Tuning a minibinder against ribosomal protein eL18

The target is large ribosomal subunit protein eL18 from Candidatus Bathyarchaeota: MKNPELVSTIRALEKASRGGAALWRALAEELKRPRRARAEVNLSRIDRHSKEGDVIAVPGKVLGSGALSHPLTIAAFSFSRTARQKIHQSDGKAITLRELLSSNVEPSRIKILK

The starting binder has 64 residues: DLEEIVQDFVKGNEEFIENNDPNEIMIRFLEYLKELEKQGKITDEEIDEALEAMEAWLEKYFNQ

Modelled complex:
């Protein structure tokens, strides 16, 4: 297994939260939860709670069950291979939480789903 | 200094380290470091250095 990226993601989110956006703190706190309590979210749930062009942040793993009916930007700690494929097939983007941090997306546009 | 921090944590958490994956160990270590920071024993910048040191220690530990 490669290096443990979880703690470095948590630190990056915590540092970003010092800029005032509570979103980053909320994501960091969710990632700190015990493994069994971390989010595992299927595409079907994401689809039901989103609309075209939304930016969705999952503090955990995105799983490939279900389908997306519209293009989305989905940021997560990890994605199953099937989830990445389906997101791409729907003209969306699958990015990491660290990539979301370095993007220019305003925090107020980001919707947390867990 | 960083080596001492890592060794003190390992000594106090041997069973946890044996029974958990690296991600869980690193989160617990982060909590330990934040407690040290609260006590004034390390700085915020030193937390990042200590995390790197612990990652290196764990890499050796799990590759033996």

The site centres on a target helix with nonpolar L6, V7 and I10, preceded by P4 and flanked by positive charge. On binder helix 2, N23, M26, I27 and L30 cover the nonpolar patch, and K34 pairs with target E14. On helix 3, binder D44 and D48 face target R11, K15 and R18.

All structures and binding changes here are computed, and none has been checked by experiment. Each round makes swaps in the template, the best binder so far.

Round 1 makes E24D, M26D and L30F, for a large predicted loss. No reliable complex emerges. In the template, M26 rests on target P4 and V7, and L30 on V7. Burying a charged aspartate there is probably costly, though the bulkier phenylalanine or the shorter acid facing target R38 could contribute.

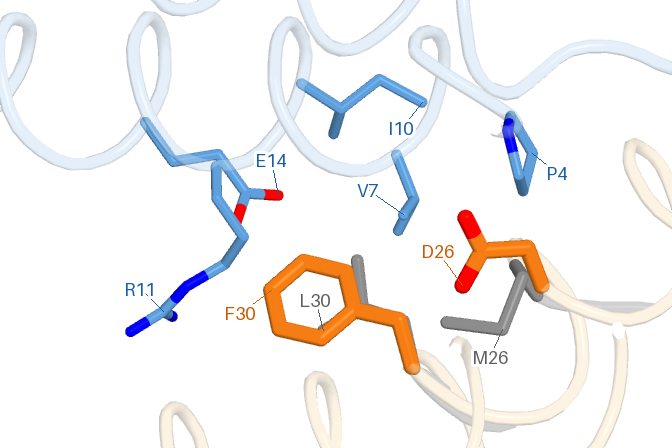
L30F and M26D overlaid on the template pose near target P4, V7 and I10, with old side chains gray, new ones orange and target residues blue. Each close-up shows one of several predicted models, with close polar atoms joined by dashes; the description keeps to bonds found in a majority of the models.

Round 2, with D21N, D44P, I47V and E55P, is predicted to be very damaging. The binding position becomes uncertain. The swaps remove acids that paired with target R35, R11 and R18, and put prolines into helix 3. Proline lacks the backbone hydrogen that a helix uses for bonding, so the fold itself may suffer.

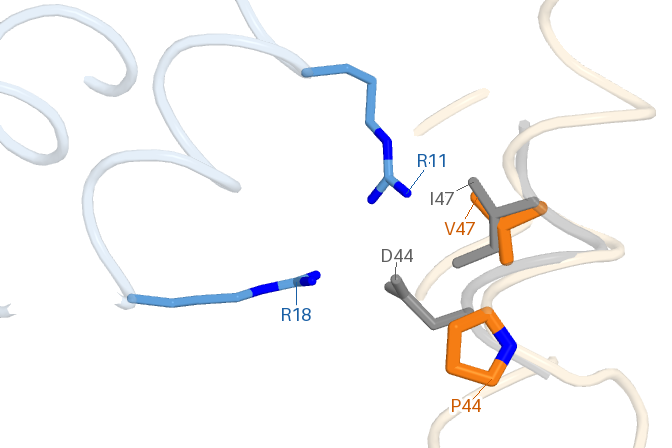
D44P and I47V overlaid on the template pose beside target R11 and R18.

Round 3 combines N23L, I27A, K34N and D48W, and predicted affinity is much lower. The variant has no dependable placement. Alanine may be too small to cover target L6 and I10 as I27 does, and the charges that paired with target E14, R11 and K15 are removed from binder positions 34 and 48.

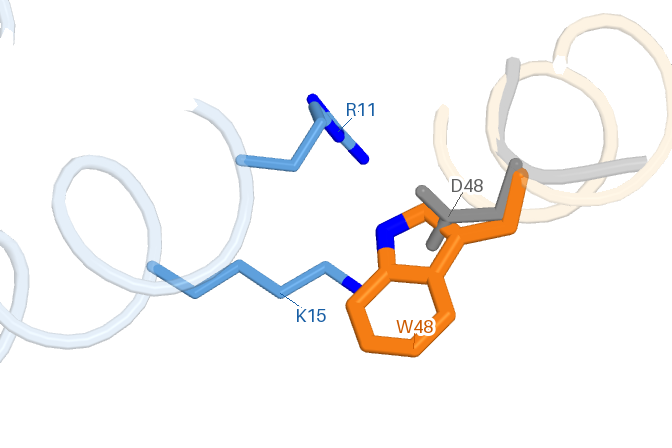
D48W overlaid on the template pose beside target R11 and K15.

In round 4, I5V, N23D, E24R and I47V are predicted to be tolerated, with no clear gain. Binder D23 stays against target L6 and adds a salt bridge to R35. Position 24 trades its bridge with target R38 for a hydrogen bond to the target's K32 backbone. Binder V47 still meets target R11, and V5 makes no lasting contact. The trades may cancel, and the template stays.

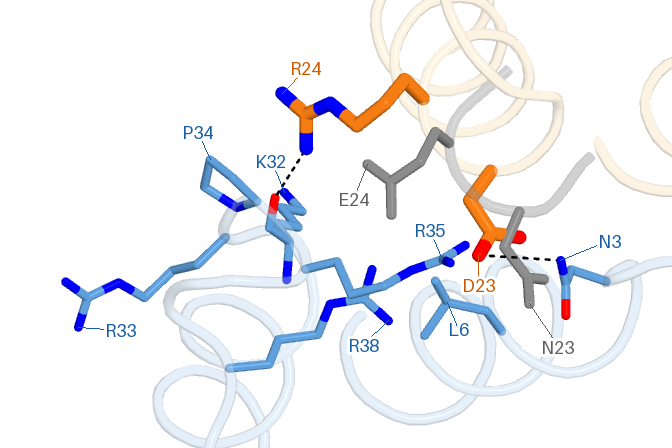
N23D and E24R near target L6, K32, R35 and R38.

Round 5 tries N23W, I27S and D44Q, which underperforms heavily in silico. No convincing complex forms. Small, polar serine seems ill suited to target L6 and I10, and neutral glutamine cannot replace the salt bridges to target R11 and R18. The tryptophan's share is unknown.

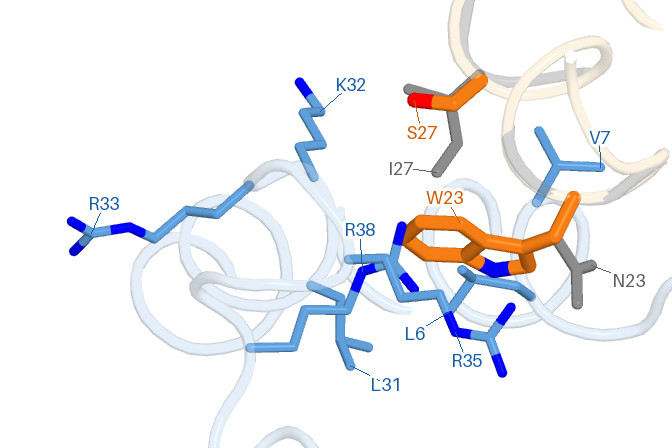
N23W and I27S overlaid on the template pose near target L6, V7 and K32.

Round 6 brings N23W, E24Y, I27V and K34N, and a predicted loss. The binder shifts, with W23 lying across target N3, L6, V7 and I10, Y24 on target P34 and V27 on target K32. Binder N34 holds target E14 by a hydrogen bond instead of a salt bridge, and binder M26 leaves target V7. The large ring may gain its contacts by displacing others.

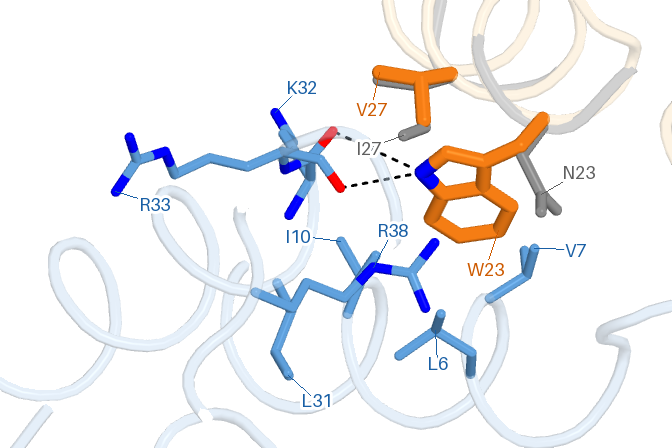
N23W and I27V near target L6, V7, I10 and K32, with the old binder overlaid on the new pose.

Round 7 makes N23D, E24R and F62L, leaving predicted affinity about level. Binder D23 again touches target L6, R24 again bonds to the target's K32 backbone, and position 62 stays out of the interface. The bridge to target R38 looks dispensable, but these swaps are not kept.

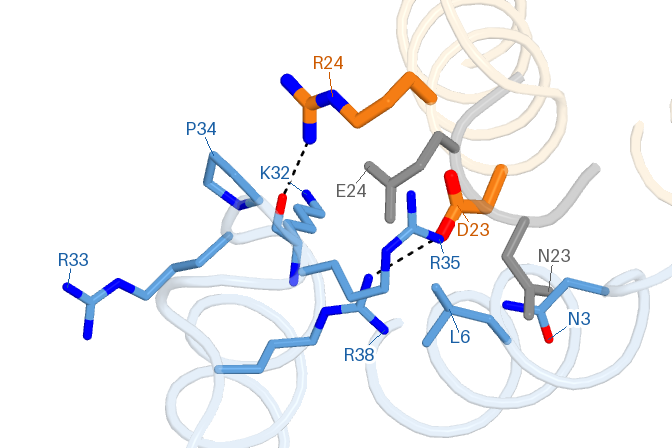
N23D and E24R beside target L6, K32 and R38.

With D21Q, E24W, I27Q and L30I, round 8 gives a steep predicted loss. The binder adopts a different placement, with I30 against target E40 and L63, while binder positions 21, 24 and 27 lose steady contact. A polar glutamine at 27 may weaken its hold on the original patch.

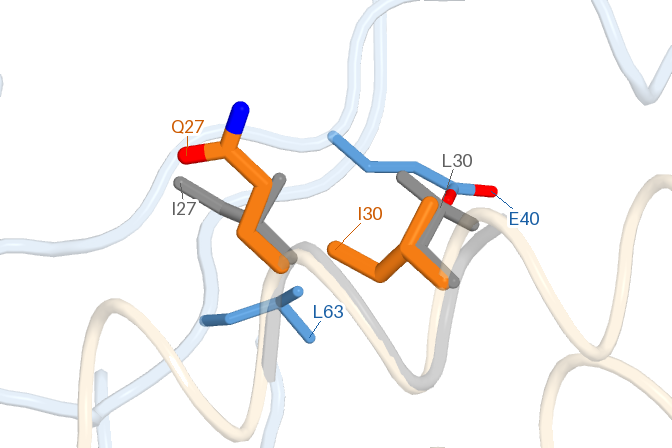
L30I and I27Q with target E40 and L63, the old binder overlaid on the new pose.

Round 9 introduces E24S, D48T and E55Y, and predicted affinity falls sharply. The binder cannot be placed with confidence. Every swap removes an acid facing a positive target. Losing the bridges from binder D48 to target R11 and K15 is a plausible cause, while the effect of tyrosine near target P4 is unresolved.

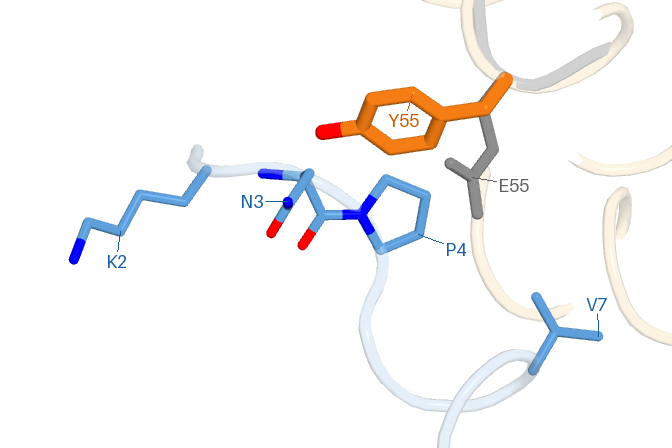
E55Y overlaid on the template pose near target K2, N3 and P4.

Round 10, with D44F, I47L, D48G and E55P, underperforms severely in silico. No trustworthy arrangement appears. Both binder acids around target R11 are gone, and glycine and proline tend to destabilize helices, so charge pairing and folding may fail together.

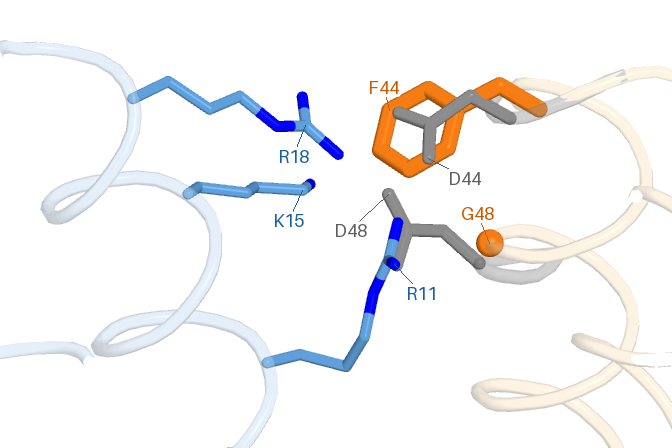
D44F and D48G overlaid on the template pose beside target R11, K15 and R18.

Round 11 makes E24M, I27V and E55W, for a predicted gain. Where binder E55 rested on target P4, W55 spreads over M1 through P4 and hydrogen-bonds to the target's K2 backbone. Binder M24 gives up target R38 for nonpolar P34, and V27 keeps target L6 while exchanging I10 for K32. Binder D21 and L51 lose their holds on target R35 and R11. The broad tryptophan ring is an appealing explanation, but no swap is isolated. All three enter the template.

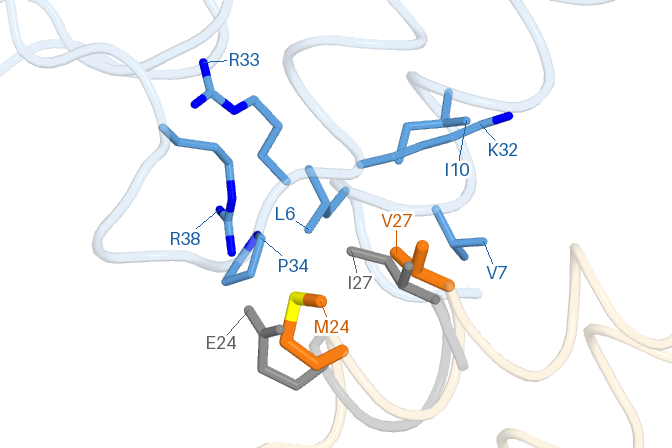
I27V and E24M near target L6, I10, K32 and P34.

Round 12 tries N23G, D48N and E52D, and predicted affinity is far lower. Binder G23 only grazes target L6. N48 offers a hydrogen bond to target R11 in place of salt bridges to R11 and K15. The shorter D52 loses target N3, and binder W55 loses its bond to target K2. The interface appears to loosen in several places at once.

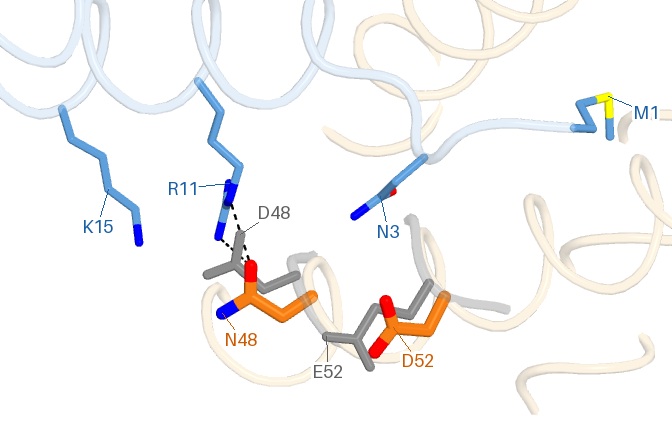
D48N and E52D with target M1, N3, R11 and K15.

In round 13, I47V and E59H are predicted to be advantageous. Binder V47 still lies against target R11, and H59 meets target M1 as the glutamate did. Elsewhere, binder L30 gains packing with target R11, and binder K34 with target E14. A closer fit is possible, though the swapped residues' own contacts do not explain the gain. Both swaps are carried forward.

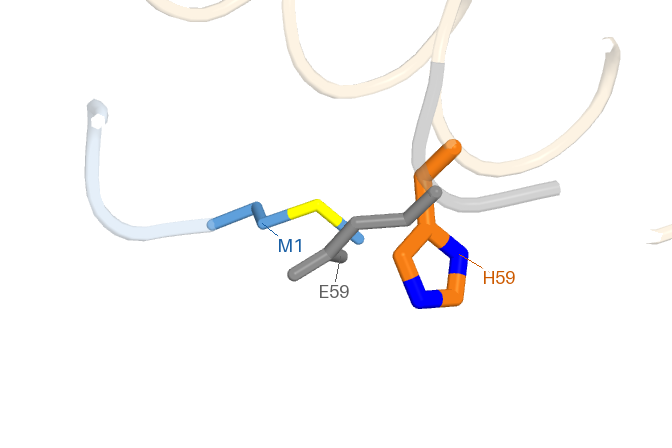
E59H beside target M1.

Round 14 combines N23L, K34Y, L51Y and W55N, with a large predicted loss. The complex is poorly defined. Tyrosine at 34 cannot form the salt bridge to target E14, and asparagine at 55 offers much less surface to target M1, N3 and P4. Either could matter.

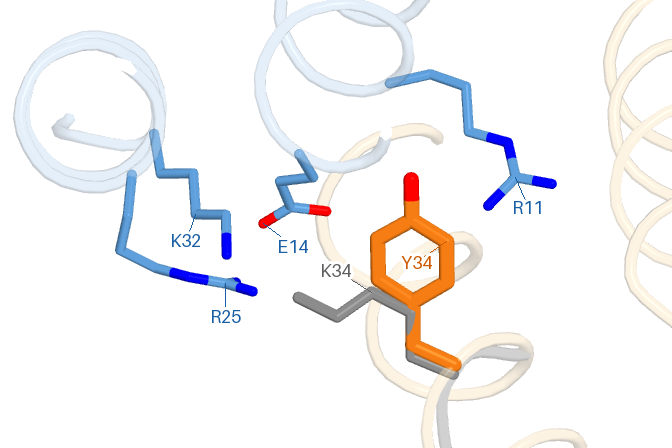
K34Y overlaid on the template pose near target E14, R25 and K32.

Round 15, with P22A, V27I, E31D and A53V, outperforms the template in silico. Isoleucine, one carbon larger than valine, regains target I10 while keeping L6 and K32. Binder D31 retains the salt bridge that E31 made with target K32, though it packs less and remains near the like-charged target E14. Binder A22 and V53 have no stable target partner. Fuller coverage of the patch may help, but the four swaps share the credit and join the template together.

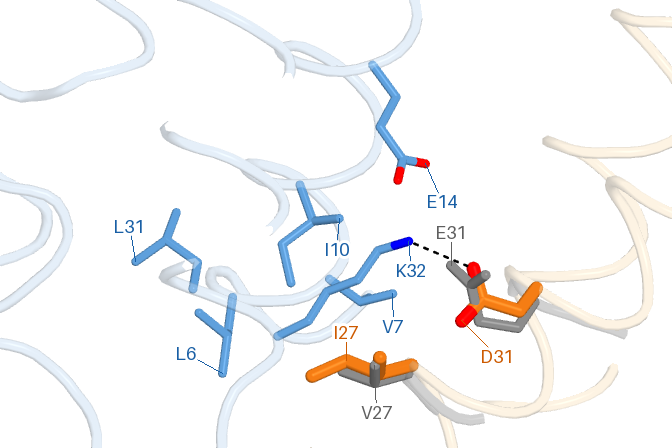
V27I and E31D near target L6, I10, E14 and K32.

Round 16 makes L30Y, E37D, L51A and A56E, a set predicted to be highly damaging. No binding position is well supported. Tyrosine may crowd the space that binder L30 fills against target V7 and R11, and the shorter acid at 37 may no longer reach its partner, target R18.

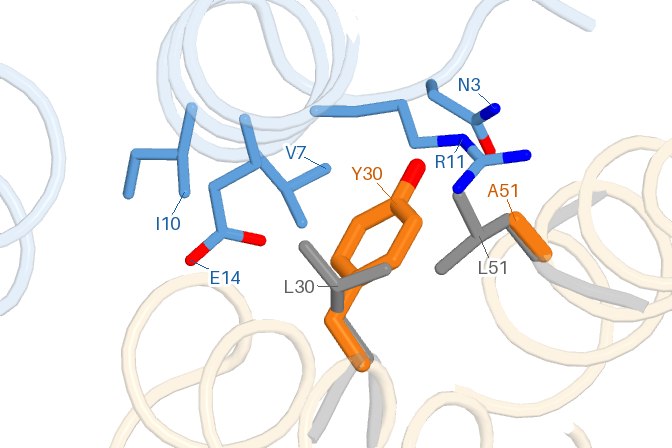
L30Y and L51A overlaid on the template pose near target N3, V7 and R11.

After M26Y, V47D, L51S and E52Y in round 17, predicted affinity is much lower. The binder's placement is unreliable. Tyrosine may fit target P4 and V7 less well than flexible methionine, and positions 47 and 51 lose their nonpolar character beside target R11. An extra acid near that arginine does not rescue the set.

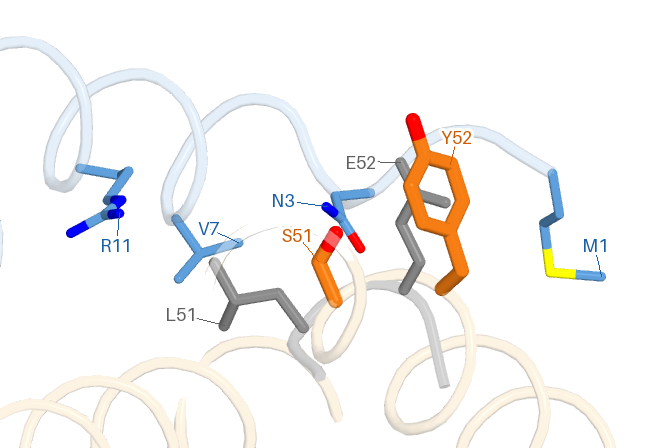
E52Y and L51S overlaid on the template pose near target M1, N3, V7 and R11.

Round 18 tries I27Q, D31W and W55Q, which underperforms by a wide margin in silico. No credible complex results. Polar glutamines replace side chains that covered target L6, I10, M1 and P4, and the acid paired with target K32 disappears. Lost packing and lost charge pairing may both contribute.

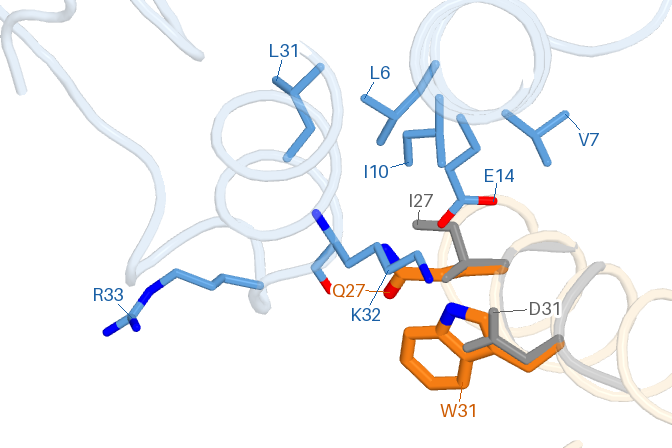
D31W and I27Q overlaid on the template pose near target L6, I10, E14 and K32.

Round 19 makes E37L and D48P, for a large predicted loss. The binding geometry is again doubtful. The swaps remove acids that paired with target R18, R11 and K15, and proline probably distorts helix 3 as well.

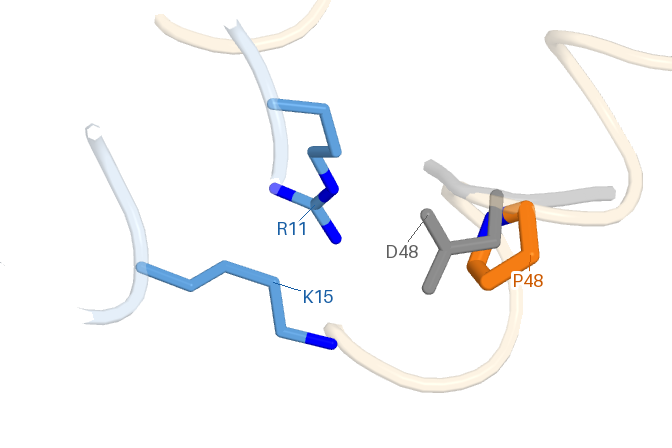
D48P overlaid on the template pose beside target R11 and K15.

The best design overall is the template from round 15: DLEEIVQDFVKGNEEFIENNDANMIMIRFLDYLKELEKQGKITDEEVDEALEVMWAWLHKYFNQ

It carries P22A, E24M, E31D, I47V, A53V, E55W and E59H, with position 27 back at isoleucine. It far outperforms the start in silico, and its interface is predicted with confidence.

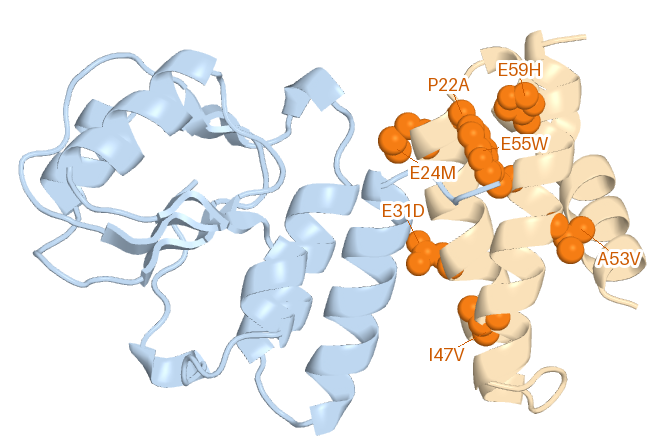
The final complex, with the target pale blue, the binder pale orange and side chains that differ from the start as orange spheres.

The predictions favor a nonpolar centre with matched charges around it. Binder M26, I27 and L30 supply medium-sized hydrophobic side chains for target P4, L6, V7 and I10, with valine also workable at 27. Acids at binder 37, 44 and 48 meet target R11, K15 and R18, beside a compact valine at 47. Binder D31 pairs with target K32, and binder K34 with target E14. Binder W55 and H59 cover the start of the target chain, while position 24 is more permissive, with methionine resting on target P34.

The predictions disfavor prolines within helix 3, loss of the acids at 44 and 48, polar or very small residues in the nonpolar centre, and aromatic rings at 26 or 30. Since every round combines swaps, these preferences are inferred from patterns across variants.